A nanobody against a DUF4439 domain-containing protein from Nocardioides

This site on the Nocardioides DUF4439 domain-containing protein asks a binder to grip helices that offer mostly alanine, valine, leucine and threonine, alongside a proline-bearing loop and some charged residues. With few polar groups to pair with, the binder must find something distinctive in a largely nonpolar surface.

Target sequence: MSGADLASDRLADALQRVLATEHAAVWTFGSLGAATSQSATPELFARVGRAWEEHRDRRDRLHALLLDLGREPVGSEAAYTVPSPIGRPDDVERAAARVERAGTQAWAFLVASTTGGTRRWAAGVLTELAVSAVRFGAEPEPMPGAGDLLPR

Starting nanobody: QWQLVESGGGLVQAGGSLRLSCTASGFTGRILLIGWYRQTAGNEREWVAFITNNGDKHYADSVKGRFTISRDNAKNTVYLQMNSLKPEDTAVYYCATLVFILDGGDSVETYWGQGTPVTVSS

Predicted starting complex, target first:
Amino acid sequence: MSGADLASDRLADALQRVLATEHAAVWTFGSLGAATSQSATPELFARVGRAWEEHRDRRDRLHALLLDLGREPVGSEAAYTVPSPIGRPDDVERAAARVERAGTQAWAFLVASTTGGTRRWAAGVLTELAVSAVRFGAEPEPMPGAGDLLPR
Amino acid sequence: QWQLVESGGGLVQAGGSLRLSCTASGFTGRILLIGWYRQTAGNEREWVAFITNNGDKHYADSVKGRFTISRDNAKNTVYLQMNSLKPEDTAVYYCATLVFILDGGDSVETYWGQGTPVTVSS
């Protein structure tokens, strides 16, 4: 196994981790959109919809990047945990902020694992996720313990 | 060793102004965003305003038009100019930053200042 093969494996692994995170995000924001009233809370509804579109676009680009590397992109899991209940706007905002914040860890790993244009793109996404989490209005988590620093 | 040091809080009459400062030092990563949260007794902290690493500014609806965030990169300092203050703005104001550490840890960390109290009397 050559050094180029090992470097390609590490890049593919980083892309697969982030793709898995984006699959969960697309699914979750779809559920949050379904739980959000356009008439009662139009601004929240629009924000959830834009986040869904952004996660969809990231997912699609990650999928294409893995295909370009000759790798089989990871598919969605069979089931995801859906927050319940999520009928109130505050519950939707809290769940959305949690999803966006969780995404920052996976995308940070991709930034650290890449260079050039892919790193620049991933760093941009990292900033977008941080902004989105704050704008959904949930309090940032207190300084997390070691369990929040790395994927398990 | 890194620090976030806030200053500028105090007592002010309604309609008045205060300028909060937050100086960041000793960070070895990339600041993704830096800004201000506030907390009233018995409530969760709420975001007020923040500025991204590329200079984009964001404000909570409750302060838009009255508060201005700015950054002096030479001094590594973020300012919150608070004008037309209302009693509802009474809170402890916290500087907070989200930092990405590229070397060693591949981690995203949130750091908080100690807080600076602001009281707006009617």

Every structure and every change in binding described here comes from a computer prediction, and none is measured. Residues are numbered sequentially along each chain, not by an antibody scheme. Each round edits the parent, meaning the best nanobody so far.

Round 1 makes Leu98→Ile in CDR3, and computed binding goes up sharply. Both side chains rest against target Ala130, and binder Trp47 loses its hydrogen bond to the backbone of target Val134. These contacts do not explain the gain, though isoleucine's branching near the backbone may steady the base of the loop. The edit is carried forward.

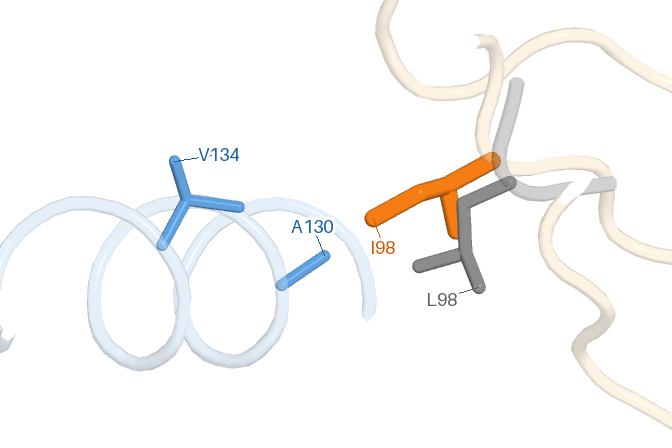
Leu98→Ile, with the old side chain in gray, the new one in orange and target Ala130 and Val134 in blue. The close-ups each come from a single predicted structure, whose polar contacts are dashed; the text goes by what most predictions agree on, which may be fewer bonds.

In round 2, Thr52→Phe in CDR2 sends computed binding far down. Threonine lies against target Thr127, whereas the variant cannot be placed reliably on the target. The ring is probably too large for this spot, and Thr52 stays.

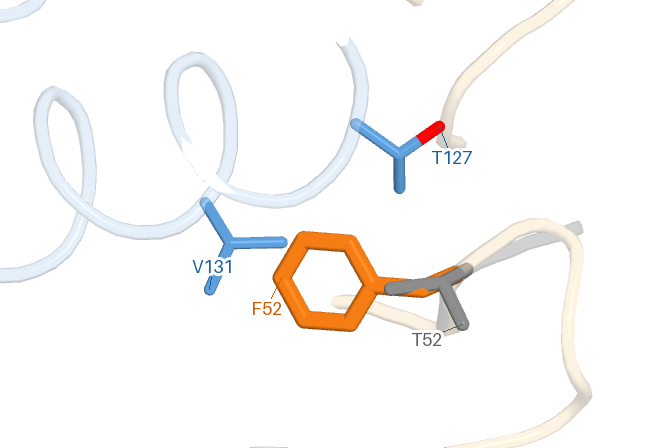
Thr52→Phe, overlaid on the parent's pose, near target Thr127 and Val131.

Round 3 pairs Arg30→Thr in CDR1 with Phe100→Leu in CDR3, and computed binding goes up. Position 30 makes no lasting target contact in either form. Phe100 meets target Ala108, Val111 and Leu126, and leucine retains Ala108 and Leu126. An aliphatic side chain may fit this patch more easily, but the credit cannot be divided. Both edits enter the parent.

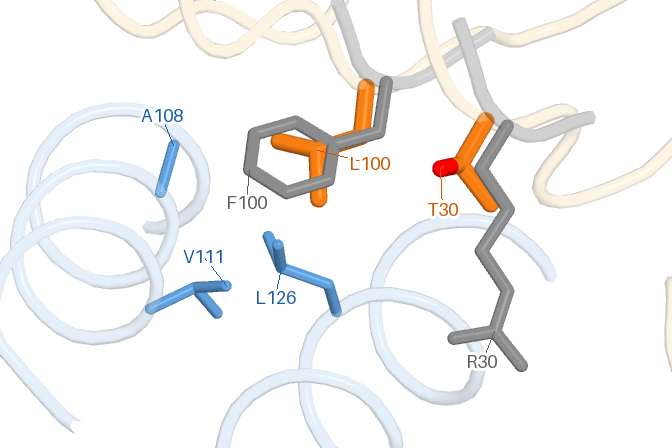
Phe100→Leu and Arg30→Thr, with target Ala108, Val111 and Leu126.

With Leu32→Phe in CDR1, round 4 takes computed binding steeply down. The parent's leucine nestles against target Leu126, while the variant has no dependable docking position. Nonpolar character alone seems insufficient here, and the edit is dropped.

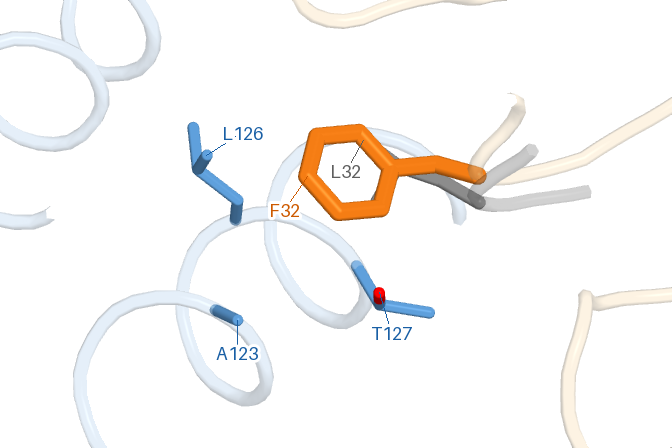
Leu32→Phe beside target Ala123, Leu126 and Thr127.

Round 5 combines Phe50→Val in CDR2 with Val108→Tyr in CDR3, and computed binding falls a long way. In the parent, Phe50 covers target Val131, Val134 and Arg135, and Val108 touches target Thr104 and Leu126. The variant's placement is uncertain. Lost coverage at 50, added bulk at 108 or both could be responsible, and neither edit is kept.

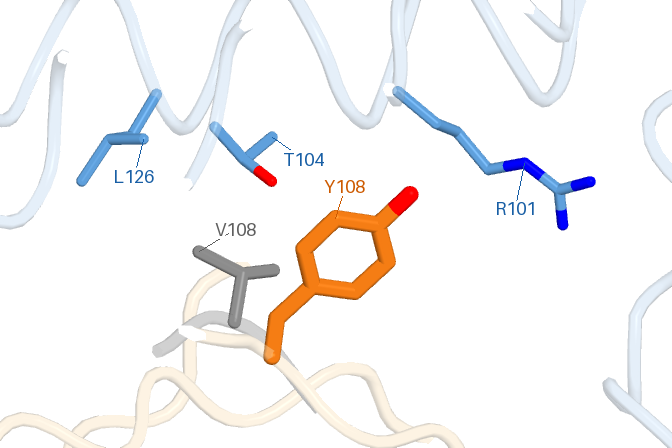
Val108→Tyr with target Arg101, Thr104 and Leu126.

Leu100→Arg, in round 6, drives computed binding far down. Leucine sits against target Ala108 and Leu126, but with arginine no convincing complex emerges. Burying a charge in this nonpolar patch is the likely cost, and Leu100 remains.

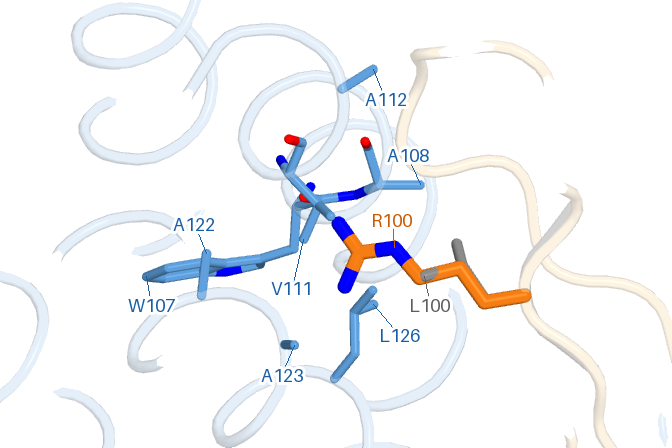
Leu100→Arg, overlaid on the parent's pose, among target residues including Ala108, Val111 and Leu126.

Round 7 tries Thr110→Tyr in CDR3, and computed binding goes down sharply. Tyrosine keeps threonine's contact with target Pro140, reaches target Arg101 and forms a backbone-to-backbone hydrogen bond with target Glu141. Binder Tyr37 gains a hydrogen bond to the backbone of target Ala138, and binder Tyr111 meets target Met143 and Pro144, while binder Glu44 leaves target Glu139. The added contacts do not explain the fall, and they show that a busier interface need not be a better one. The parent stands.

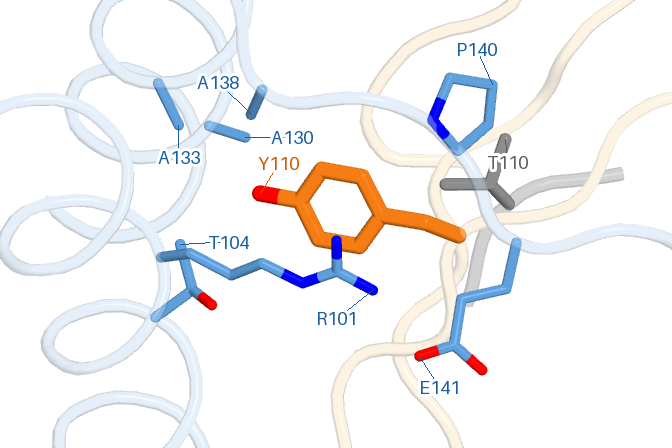
Thr110→Tyr among target residues including Arg101, Pro140 and Glu141.

In round 8 the edit is Leu32→Gln, and computed binding drops steeply. Leucine's contact with target Leu126 gives way to a complex too uncertain to interpret. Since both a polar amide and an aromatic ring fare badly, this position probably depends on leucine's shape as well as its greasiness. Leu32 is retained.

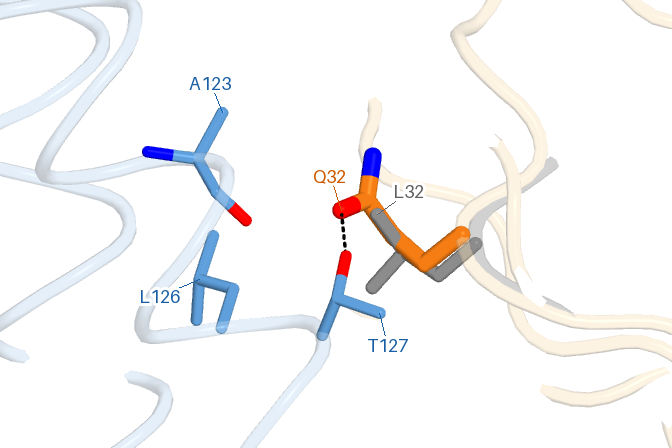
Leu32→Gln beside target Ala123, Leu126 and Thr127.

Round 9 brings Asp106→Leu and Val108→Tyr together in CDR3, and computed binding goes far down. The nanobody shifts on the target. Asp106 touches target Ala108 and Ala112, whereas leucine holds only Ala108. Tyr108 keeps target Leu126 but trades Thr104 for Met143 and Pro144, and binder Leu100 loses target Ala108. The new side chains may push the loop out of place, though neither is tested alone. Both are set aside.

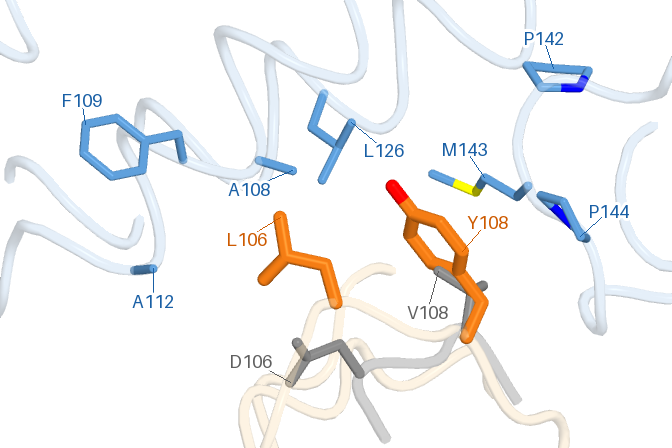
Val108→Tyr and Asp106→Leu, with the parent overlaid on the new pose, near target Ala108, Ala112, Leu126, Met143 and Pro144.

After Gly105→Gln in CDR3, the edit of round 10, computed binding goes down. Glycine just grazes the target's own Gln105, and the new glutamine finds no stable partner, although binder Leu33 gains contact with target Val134. The contacts offer no clear cause, but the loop may need glycine's backbone freedom. Gly105 stays.

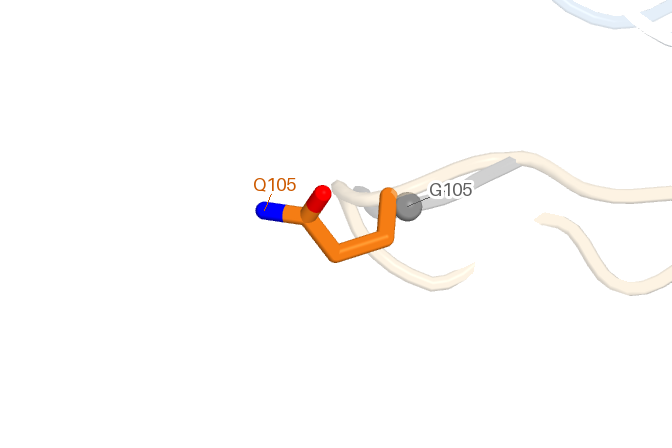
Gly105→Gln, with no target residue near enough to be drawn.

Round 11 makes Asp106→Gly, and computed binding goes up. Aspartate presses on target Ala108 and Ala112, while glycine only brushes these and Phe109. The nanobody shifts, and its Leu102 now reaches target Val111. Removing the side chain may let the loop settle against the helix while taking a charge off a nonpolar surface. This variant becomes the parent.

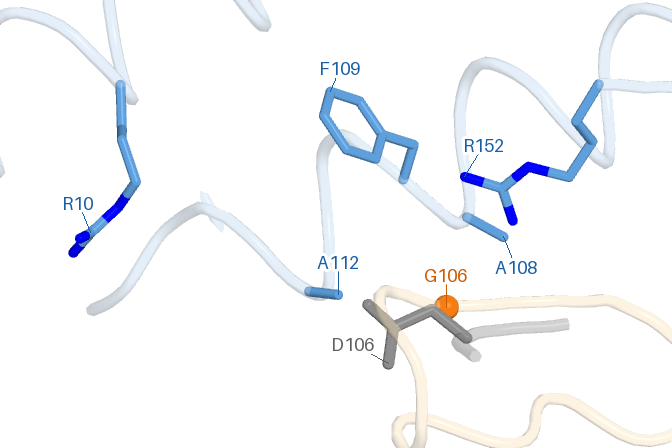
Asp106→Gly with target residues including Ala108, Phe109 and Ala112.

Phe50→Trp and Val108→Phe, paired in round 12, bring computed binding sharply down. In the parent, Phe50 lies over target Val131 and Val134, while Val108 contacts target Thr104 and Leu126 and makes a backbone hydrogen bond to target Gln105. The variant finds no well-defined position. Crowding is plausible at either enlarged residue, and both edits are discarded.

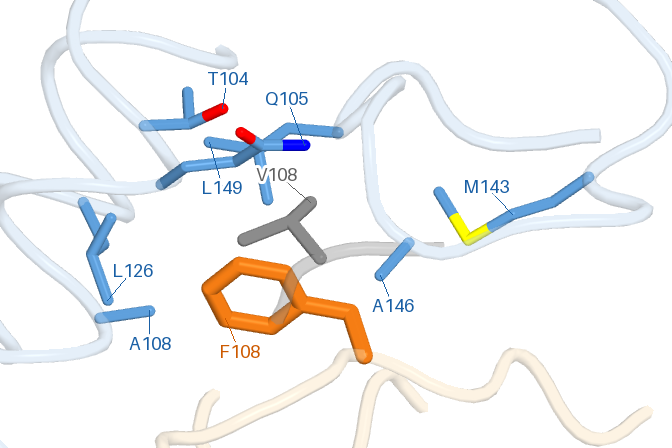
Val108→Phe among target residues including Thr104, Gln105 and Leu126.

Round 13 introduces Glu109→Thr in CDR3, and computed binding holds about level. Neither side chain engages the target consistently, which may explain the indifference. Binder Trp112 picks up target Met143 without evident benefit, and the parent is unchanged.

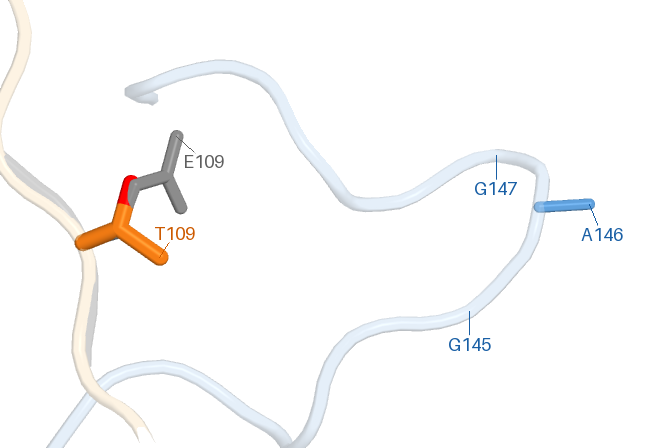
Glu109→Thr with target Gly145, Ala146 and Gly147.

In round 14, Leu102→Met in CDR3 leaves computed binding much the same. Both residues lean on target Val111 and Ala112, suggesting that either medium-sized nonpolar side chain serves. The parent keeps leucine.

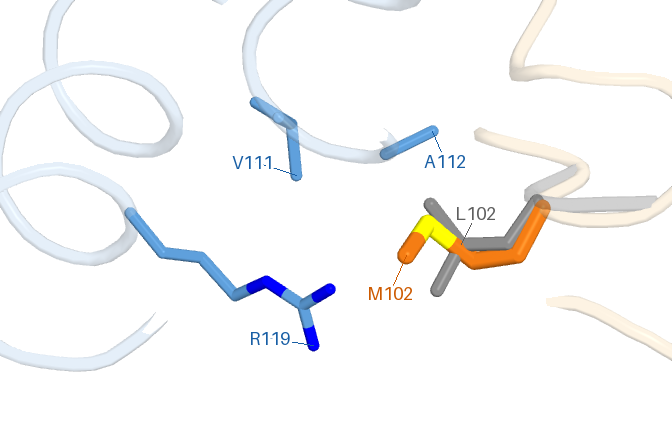
Leu102→Met beside target Val111, Ala112 and Arg119.

Round 15 joins Tyr59→Arg in CDR2 with Val108→Leu, and computed binding hardly moves. Position 59 only skims target Arg135 in either form, while binder His58 gains packing against that arginine. Leu108 preserves the contacts with target Thr104 and Leu126 but lacks the backbone hydrogen bond to target Gln105. A slightly larger aliphatic residue seems tolerable, at least in this pairing. Neither edit is adopted.

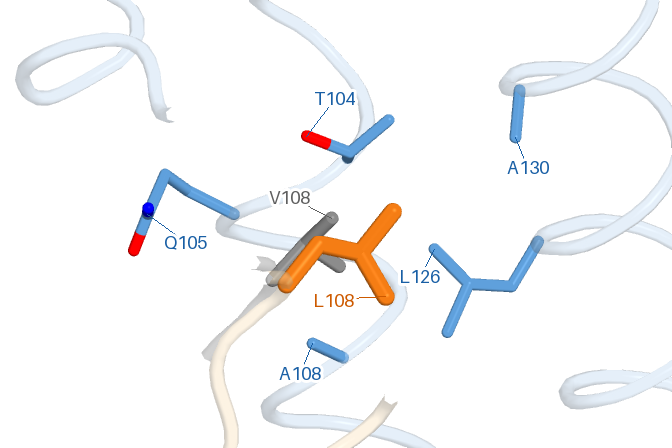
Val108→Leu among target residues including Thr104, Gln105 and Leu126.

With His58→Arg in CDR2 and Tyr111→Lys in CDR3, round 16 sees computed binding go far down. Histidine touches target Val131 and hydrogen-bonds to target Arg135. Arginine loses these interactions and puts a positive charge near Arg135, which also loses contact with binder Trp47. Position 111 has no persistent target contact before or after. Repulsion at 58 is the likelier cause, though it is not isolated, and the parent stands.

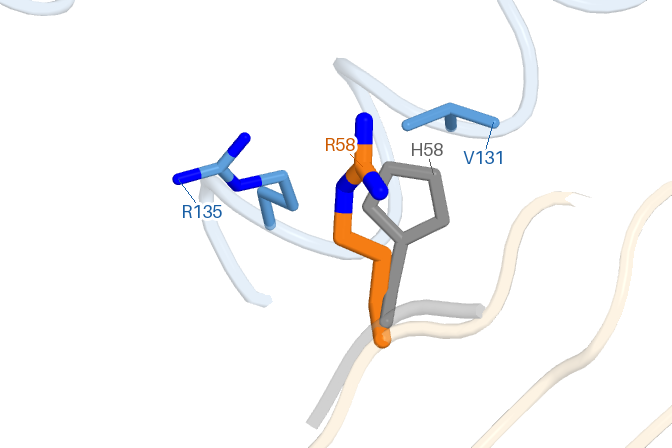
His58→Arg beside target Val131 and Arg135.

Round 17 combines Phe50→Met with Leu100→Asp, and computed binding goes down steeply. In this parent, Phe50 covers target Val131 and Val134, and Leu100 meets target Ala108, Val111 and Leu126. The variant cannot be docked with any certainty. A charge at 100 is probably costly, as with arginine, but losing the ring at 50 may contribute. Neither edit is kept.

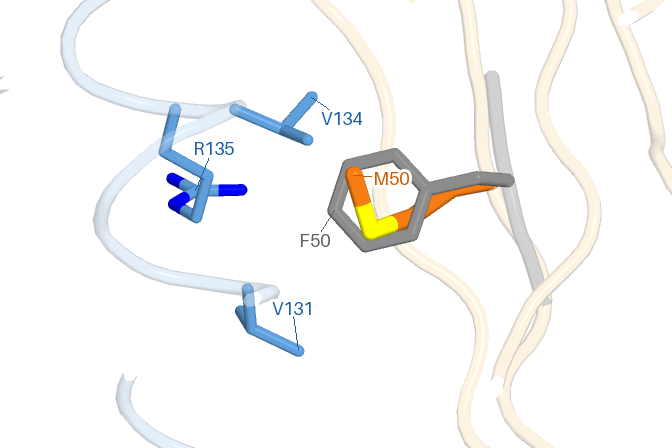
Phe50→Met, overlaid on the parent's pose, near target Val131, Val134 and Arg135.

The best design is the one from round 11, carrying Arg30→Thr, Leu98→Ile, Phe100→Leu and Asp106→Gly. Its computed binding is far above that of the start, and its interface is predicted with confidence.

Final nanobody: QWQLVESGGGLVQAGGSLRLSCTASGFTGTILLIGWYRQTAGNEREWVAFITNNGDKHYADSVKGRFTISRDNAKNTVYLQMNSLKPEDTAVYYCATIVLILDGGGSVETYWGQGTPVTVSS

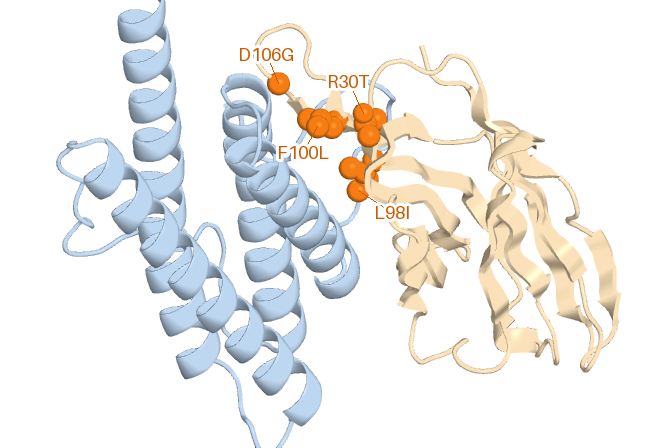
The final complex, with the target in pale blue, the binder in pale orange and the side chains that differ from the start as orange spheres.

The predictions favor closely fitted aliphatic side chains on the target patch formed by Thr104, Ala108, Val111, Ala112 and Leu126. On the binder, that means leucine at 32 and 100, leucine or methionine at 102, and valine or perhaps leucine at 108. They also prefer isoleucine at 98, glycine at 105 and 106, and threonine at 52 and 110. Binder Trp47, Phe50 and His58 cover the stretch holding target Val131, Val134 and Arg135, although 50 and 58 are only ever changed alongside other positions. Binder Leu33 rests on target Ala130 and Val131, and binder Tyr37 and Trp112 on target Pro140, but like Trp47 these remain untested.

The predictions disfavor aromatic rings at binder positions 32, 52 and 110, glutamine at 32 or 105, and charge at 100. On the weaker evidence of paired edits, they also argue against a ring at 108, replacing Phe50, or a positive charge at 58 facing target Arg135. Overall, they favor nonpolar side chains of matching size and shape over added bulk.